# Fitting a nanobody to a Citrobacter PapB/FocB regulator

The nanobody in this tutorial covers a largely helical surface, where aromatic and aliphatic side chains lie among polar ones. That surface belongs to a Citrobacter transcriptional regulator of fimbrial expression, from the PapB/FocB family.

Target sequence: KLQLLPGSLTPREFELFIALSSIRSKNAICALKDYYVNGHSRNTVCINNNVSQGYLSLKIKECAILNGKINALFNVYHKKHDIKISSDVL

Starting nanobody: QLQLVESGGGLVQAGGSMRLSCAASGSTGLSITGWHRQAPGKQRELVAAIILDMIRYDDSVKGRFTISRDNTKNTVYLQMNSLKVEDTAVYYCARLDLDRGFEEYWGQGTQVTVSS

The predicted pose of the binder on its target:
């Protein structure tokens, strides 16, 4: 199970991830980059980016939900393209 | 319109190596890219797939094939090592766009022939 941990994304991976999200605020994007790319603590991110803990938590939750959807789609893609025997009909 | 062009196929002796490329034009979104193959008389099967840092391989190629991508060239590669006669097939790349209605795009295929 893939978790989206602080510091776990390269800058390019983060850019693509944000492009898939609905997140467009420059404040949110800068804070999330500081968290997911630079790996700073939530408190440090809030200080560096002048955002509240509540706001950051909401944006982190949005990213976590999206990451879960991407992983689920990737798992379904794998199964979709494997040979499925007709005897799997339910 | 997204176009996918495979290249790098050909004839190789068993035990040899070959690298396939799948170049995409016009796409800037986030996509699952998969390499598929179809041997004569068989159904097309997924060989390897990639999105972001998530990679999956069919068990028959695990440890021998490596999928990778170069986002600056919008290109996905399949490095095939320790090739076997049973790897002989037409290899296709396919892309599934996650941000444009899950449209799936396929290349025309490239023949890989492994001789003993």
């Amino acid at each position: 199970k893939l978790q989206l941990l602080p510091g776990s994304l390269t800058p390019r991976e983060f850019e693509l991830f944000i492009a898939l999200s609905s997140i467009r605020s420059k404040n949110a994007i800068c804070a999330l980059k500081d968290y997911y790319v630079n790996g700073h603590s939530r408190n440090t991110v809030c200080i560096n980016n002048n955002v509240s803990q509540g706001y950051l938590s909401l944006k982190i939750k949005e990213c976590a939900i999206l990451n879960g959807k991407i992983n689920a789609l990737f798992n379904v893609y794998h199964k979709k393209h494997d040979i499925k025997i007709s005897s799997d009909v339910l | 319109q997204l176009q996918l062009v495979e290249s790098g196929g050909g004839l190789v002796q068993a035990g040899g190596s070959m690298r396939l490329s799948c170049a995409a034009s016009g796409s800037t979104g986030l996509s699952i890219t998969g390499w598929h193959r179809q041997a004569p008389g068989k159904q097309r099967e997924l060989v390897a797939a990639i999105i972001l840092d998530m990679i999956r391989y069919d068990d028959s190629v695990k440890g021998r094939f490596t999928i990778s991508r170069d986002n600056t060239k919008n290109t996905v590669y399949l490095q095939m090592n320790s090739l076997k006669v049973e790897d002989t097939a037409v290899y296709y790349c396919a892309r599934l766009d996650l941000d444009r209605g899950f449209e799936e795009y396929w290349g025309q295929g490239t023949q890989v022939t492994v001789s003993s």

All structures and binding changes here are computed, not measured in a laboratory. Each mutant is built from and compared with the parent, the best design so far. Mutations are always in the binder, and numbering runs sequentially along each chain, without an antibody scheme.

## 1. Met54→Tyr

Met54 in CDR2 rests against the target's Ile70, Asn71 and Phe74. How does an aromatic ring fare here?

Result: Tyrosine is predicted to weaken binding. The mutant cannot be placed reliably on the target; perhaps a rigid ring fits less easily than a flexible chain.

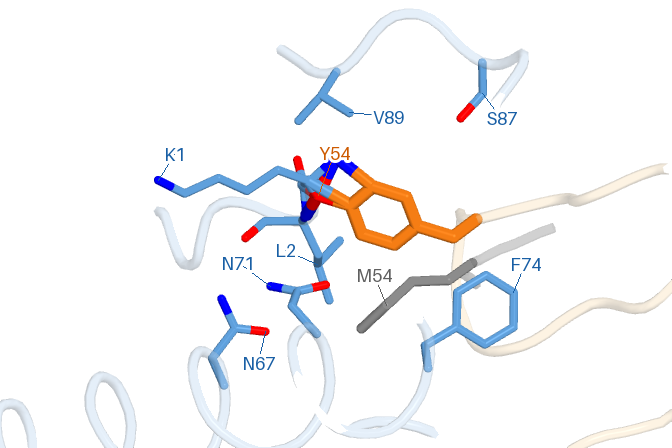
Met54→Tyr near target Asn67, Asn71 and Phe74, with the old side chain gray, the new one orange and target residues blue. The close-ups each come from a single predicted structure, whose polar contacts are dashed; only those that persist from model to model count as bonds in the text.

## 2. Leu52→Ile

Leu52 in CDR2 grazes target Glu13 and Ile70. Does swapping it for its isomer matter?

Result: The swap is computed to be unfavorable and leaves the binding geometry uncertain. Branching closer to the backbone may suit this loop poorly.

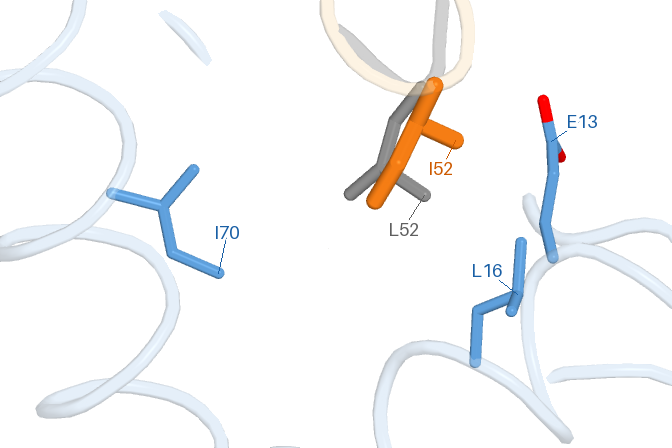
Leu52→Ile beside target Glu13, Leu16 and Ile70.

## 3. Asp53→Gly

Asp53 in CDR2 has no lasting contact with the target. What happens without its side chain?

Result: The mutant is predicted to bind more weakly. Lost contacts cannot explain this, though glycine might loosen the loop.

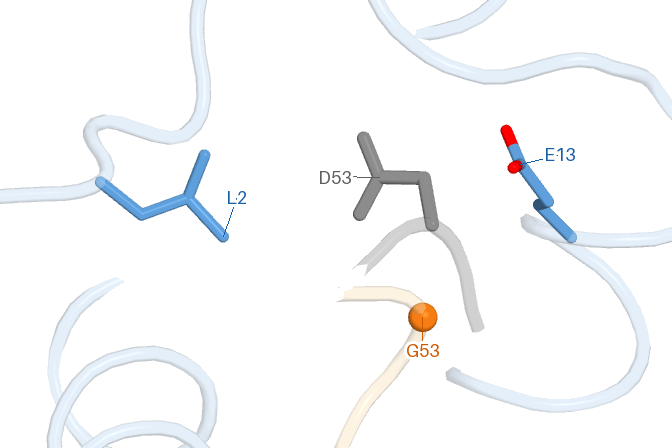
Asp53→Gly with target Leu2 and Glu13.

## 4. Ile32→Leu/Ala49→Tyr/Met54→Leu

Ile32 in CDR1 and Ala49 in CDR2 both lie against target Phe74 and Tyr77, while Met54 meets target Ile70, Asn71 and Phe74. What does reshaping this cluster do?

Result: The combination is predicted to be harmful, with no dependable placement. Tyrosine may crowd the target's rings, but its effect is not isolated.

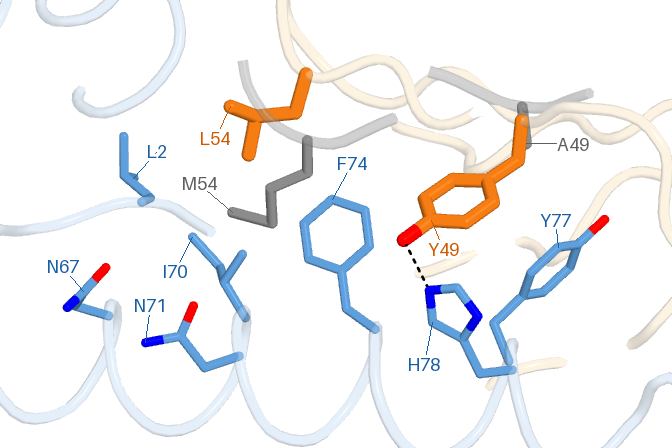
Met54→Leu and Ala49→Tyr near target Ile70, Phe74 and Tyr77.

## 5. Leu30→His/Ile55→Val/Leu96→Ile

Leu30 in CDR1 brushes target Leu16, Leu20 and Ile70. Ile55 in CDR2 skims target Phe74, and Leu96 in CDR3 leans on target Tyr77. How do one polar and two conservative substitutions add up?

Result: They are predicted to weaken binding. The new contacts are uncertain, though histidine could be a poor match for nonpolar neighbors.

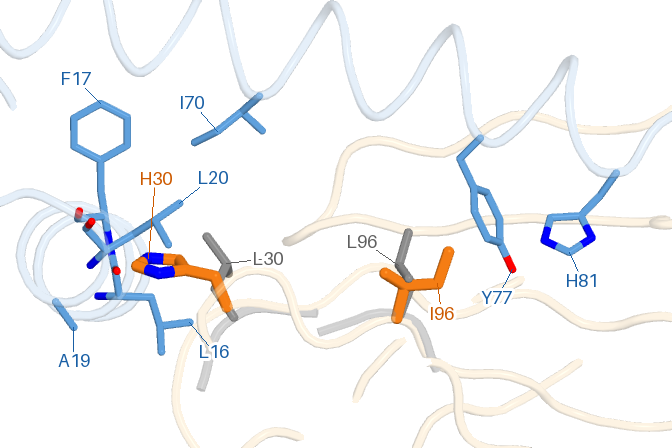
Leu30→His and Leu96→Ile with target Leu16, Leu20 and Tyr77.

## 6. Ile51→Leu/Met54→Lys/Arg100→Gly

Ile51 in CDR2 and Met54 share target Ile70 and Phe74, and Met54 also reaches target Asn71. Arg100 in CDR3 has no regular partner. What follows from changing all three?

Result: The set is predicted to be harmless but no real gain, so the parent stays. Leu51 and Lys54 keep the old contacts, and lysine adds a hydrogen bond to target Asn67. Its long hydrocarbon stem probably stands in for methionine.

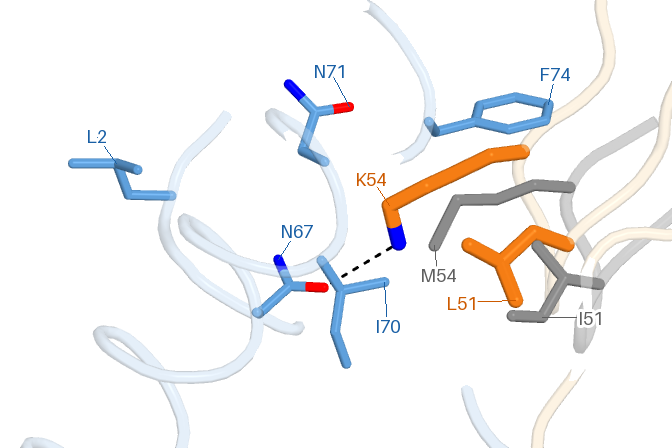
Met54→Lys and Ile51→Leu near target Asn67, Ile70 and Phe74.

## 7. Gly34→Lys/Arg56→Lys/Asp99→Asn

Gly34 in CDR1 and Asp99 in CDR3 just reach target Tyr77 and Leu20, respectively. Arg56 in CDR2 lies along target Phe74 and His78 and hydrogen-bonds to Asn75. How does this more positive mutant compare?

Result: It is computed to be unfavorable, and its position is unresolved. Crowding at position 34 or loss of arginine's hydrogen bonding could be responsible.

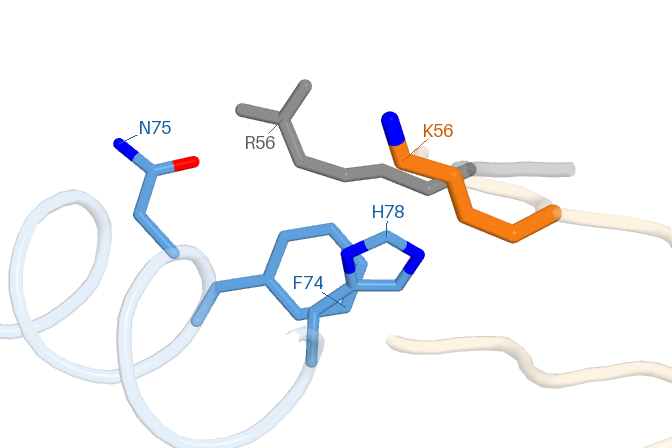
Arg56→Lys beside target Phe74, Asn75 and His78.

## 8. Ala94→Val

Ala94, at the base of CDR3, makes glancing contact with target Tyr77. What does extra bulk do?

Result: Valine is predicted to be harmful. No clear binding arrangement emerges, and space here may simply be tight.

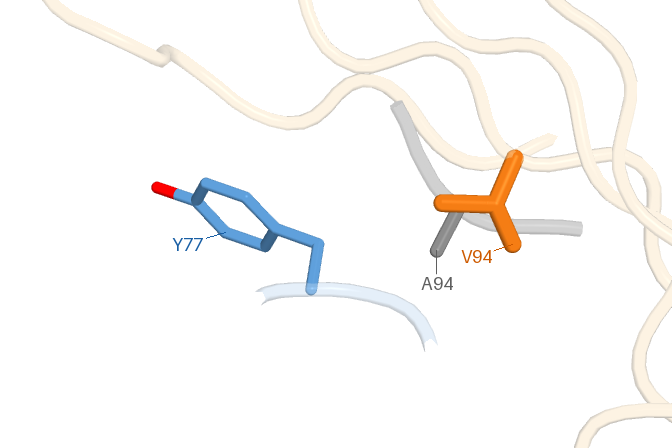
Ala94→Val next to target Tyr77.

## 9. Asp53→Ser/Leu96→Met/Leu98→Arg

Asp53 lacks a stable partner, Leu96 meets target Tyr77, and Leu98 in CDR3 brushes target Leu20 and Leu73. Which way does this trio move binding?

Result: The mutant is predicted to bind more weakly, with uncertain contacts. Putting a charge among the target's leucines is one possible cost.

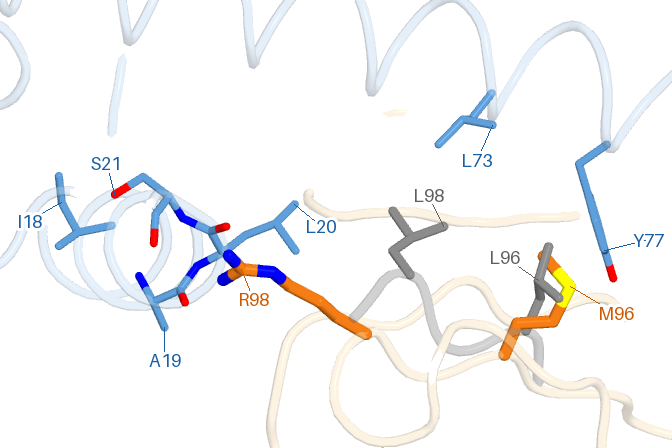
Leu98→Arg and Leu96→Met with target Leu20, Leu73 and Tyr77.

## 10. Leu30→Trp

Leu30 sits at the fringe of target Leu16, Leu20 and Ile70. What about a much larger hydrophobic residue?

Result: Tryptophan is predicted to weaken binding, leaving the complex poorly defined. Shape may matter here as much as hydrophobicity.

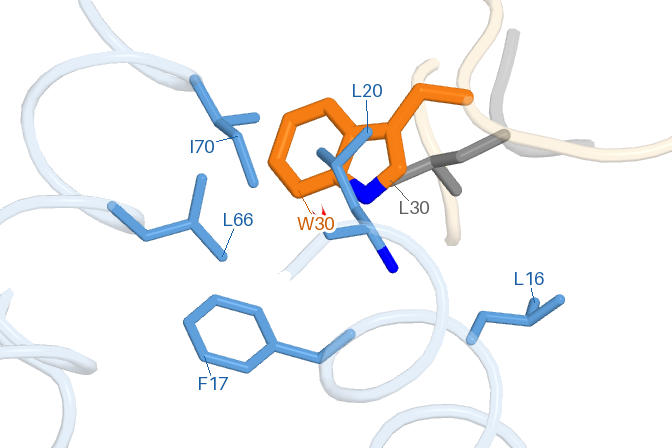
Leu30→Trp near target Leu16, Phe17, Leu20 and Ile70.

## 11. Ile32→Tyr/Thr33→Ile/Gly34→Asn

In CDR1, Ile32 presses on target Phe74 and Tyr77, Thr33 has no consistent contact, and Gly34 grazes that same tyrosine. What comes of rewriting the stretch?

Result: The change is computed to be unfavorable. Larger residues may crowd the target's aromatic patch, although no reliable structure confirms it.

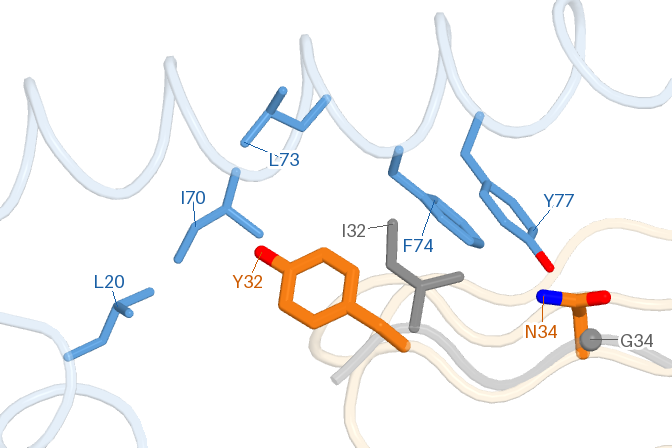
Ile32→Tyr and Gly34→Asn with target Leu73, Phe74 and Tyr77.

## 12. Ser31→Ala

Ser31 in CDR1 makes no sustained contact with the target. Does its hydroxyl matter?

Result: Alanine is predicted to strengthen binding, and this mutant becomes the parent. Ala31 has no regular partner either, but binder Asp58 no longer sits near the like-charged target Asp82. The benefit is presumably indirect.

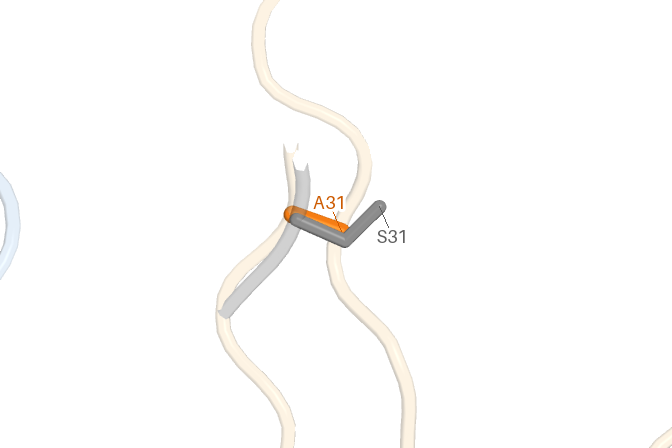
Ser31→Ala, with no target residue close enough to draw.

## 13. Ile51→Val/Asp53→Gly/Met54→Lys

In this parent, Ile51 contacts target Ile70 and Phe74, Asp53 skims target Leu2, and Met54 meets target Asn71 and Phe74. How does this version of CDR2 fare?

Result: It is predicted to bind far more weakly, with no trustworthy placement. Gly53 is a suspect, given mutant 3, but the three effects cannot be separated.

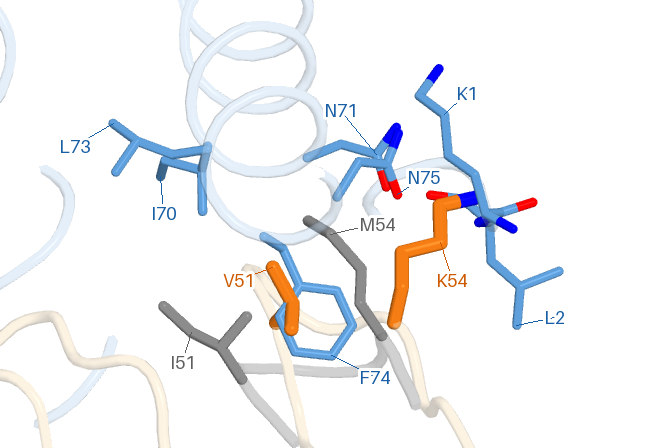
Met54→Lys and Ile51→Val near target Ile70, Asn71 and Phe74.

## 14. Met54→Arg

Met54 lies against target Asn71 and Phe74. What does a long hydrogen-bond donor do in its place?

Result: Arginine is computed to be unfavorable in this parent. It keeps the contact with target Phe74 and hydrogen-bonds to Asn67 and Asn71, so the contacts do not explain the loss.

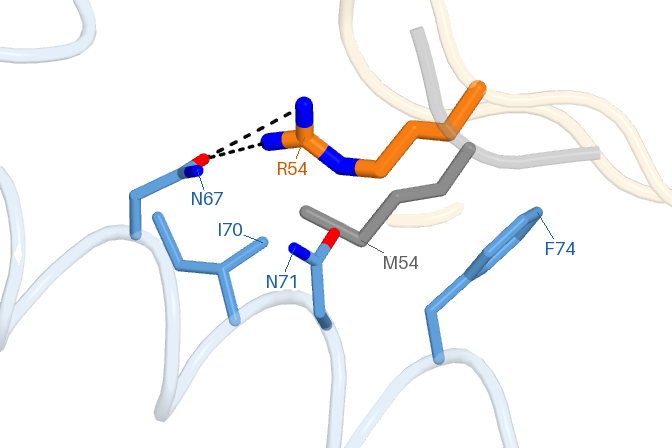
Met54→Arg beside target Asn67, Asn71 and Phe74.

## 15. Gly29→Ser

Gly29 in CDR1 lightly contacts target Leu16. What is the effect of adding a small side chain?

Result: Serine is predicted to weaken binding greatly, and its contacts are unresolved. In this parent, the loop may rely on glycine's backbone freedom.

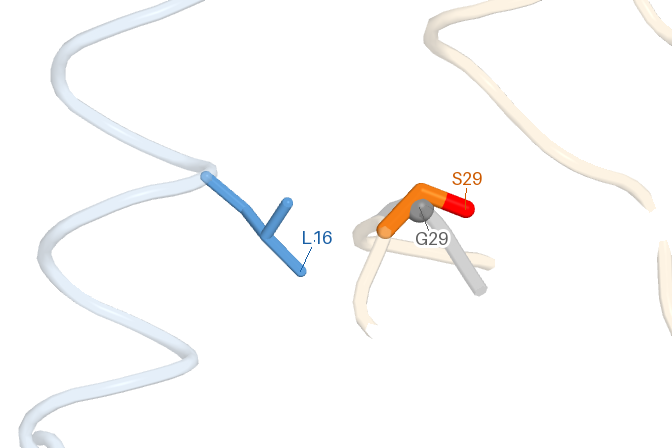
Gly29→Ser next to target Leu16.

## 16. Thr28→Asp/Ile51→Val/Phe102→Leu

Thr28 in CDR1 brushes target Arg12 and Leu16, Ile51 meets target Ile70 and Phe74, and Phe102 in CDR3 rests on target Leu73. What do an acid and two smaller residues bring?

Result: Together they are predicted to be helpful, and all are carried forward. Their contacts remain much the same. Attraction between Asp28 and target Arg12 is plausible but not tested alone.

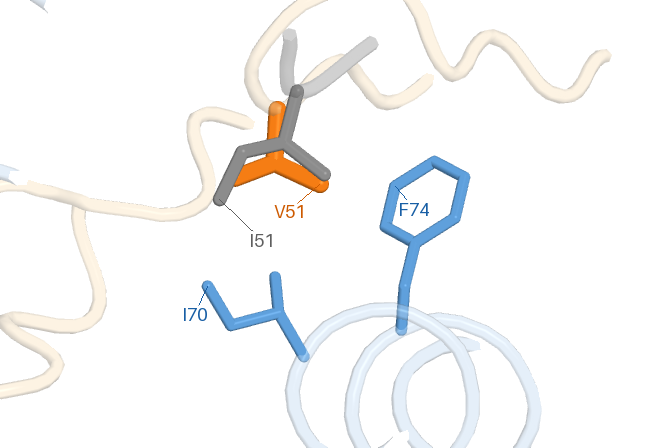
Ile51→Val with target Ile70 and Phe74.

## 17. Gly29→Ser/Asp53→Asn/Met54→Arg

Gly29 grazes target Leu16, Asp53 has no persistent contact, and Met54 touches target Asn71 and Phe74. What happens when these mutations arrive together?

Result: The mutant is predicted to bind more tightly and becomes the parent. Arg54 hydrogen-bonds to target Asn67 and Asn71 and lies against Leu2 and Phe74. Asn53 skims target Leu2 and Ser8, Ser29 still grazes target Leu16, and binder Leu30 settles against target Phe17.

Ser29 and Arg54 are each unfavorable alone in the earlier parent, so their effects appear to depend on context: Asn53, each other, or the changes from mutant 16.

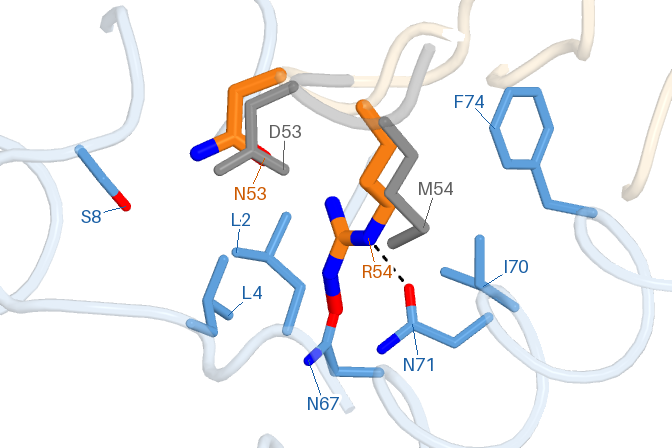
Met54→Arg and Asp53→Asn near target Leu2, Ser8, Asn67 and Asn71.

## 18. Arg54→Gln

Arg54 contacts target Leu2 and Phe74 while hydrogen-bonding to Asn67 and Asn71. How does a shorter, neutral donor compare?

Result: Glutamine is computed to be strongly unfavorable, with no settled binding mode. This parent may depend on arginine's reach, charge or hydrogen bonds.

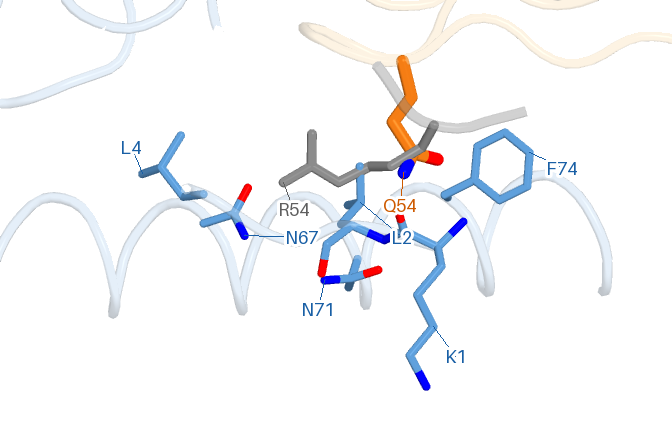
Arg54→Gln with target Leu2, Asn67, Asn71 and Phe74.

## 19. Asp97→Leu

Asp97 in CDR3 has no stable partner on the target. What does making it nonpolar do?

Result: Leucine is predicted to strengthen binding and is kept, though it gains no lasting contact itself. Elsewhere, Arg54 gains a hydrogen bond to target Asn75, and Arg56 bonds to target His78 and the Asn75 backbone. Binder Leu52 loses its contact with target Glu13. A subtle reseating of the nanobody may be responsible.

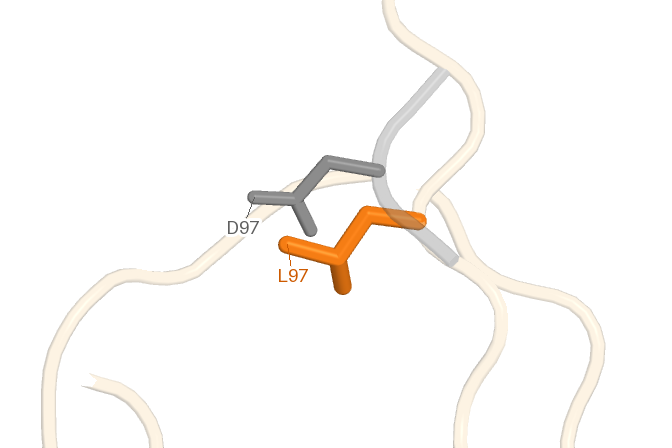
Asp97→Leu, with no target residue near enough to show.

## What this target wants

Mutant 19 is the best design overall and is predicted to bind far more tightly than the start. It carries Thr28→Asp/Gly29→Ser/Ser31→Ala/Ile51→Val/Asp53→Asn/Met54→Arg/Asp97→Leu/Phe102→Leu.

Final nanobody: QLQLVESGGGLVQAGGSMRLSCAASGSDSLAITGWHRQAPGKQRELVAAIVLNRIRYDDSVKGRFTISRDNTKNTVYLQMNSLKVEDTAVYYCARLLLDRGLEEYWGQGTQVTVSS

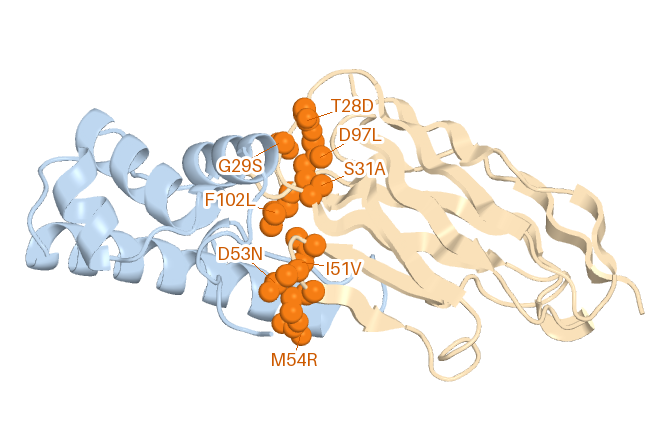
The final complex, with the target pale blue, the binder pale orange and side chains that differ from the start as orange spheres.

The predictions favor modest aliphatic side chains over the target's Ile70, Leu73, Phe74 and Tyr77. The binder supplies these through Ile32, Leu46, Ala49, Val51, Leu96 and Leu98, while its His36 hydrogen-bonds to target Tyr77. Binder leucines 30 and 52 cover target Phe17, and Leu102 meets target Ile85.

Around this core, they favor complementary polar groups. Binder Arg54 and Arg56 lie on target Phe74 and between them hydrogen-bond to its neighbors Asn71, Asn75 and His78. Binder Asp28 forms a salt bridge with target Arg12, and binder Asn53 bonds to the backbone of target Lys1. The nanobody's own framework Arg69 and Asn71 engage target Glu13.

The predictions disfavor Trp30, Ile52, Gly53, Tyr54, Gln54 and Val94 in the binder, as well as the tested combinations that enlarge positions 32, 34 or 49. They favor Ser29 and Arg54 only alongside other changes, and reward Ala31 and Leu97 without direct contacts, so each side chain is best judged within its parent.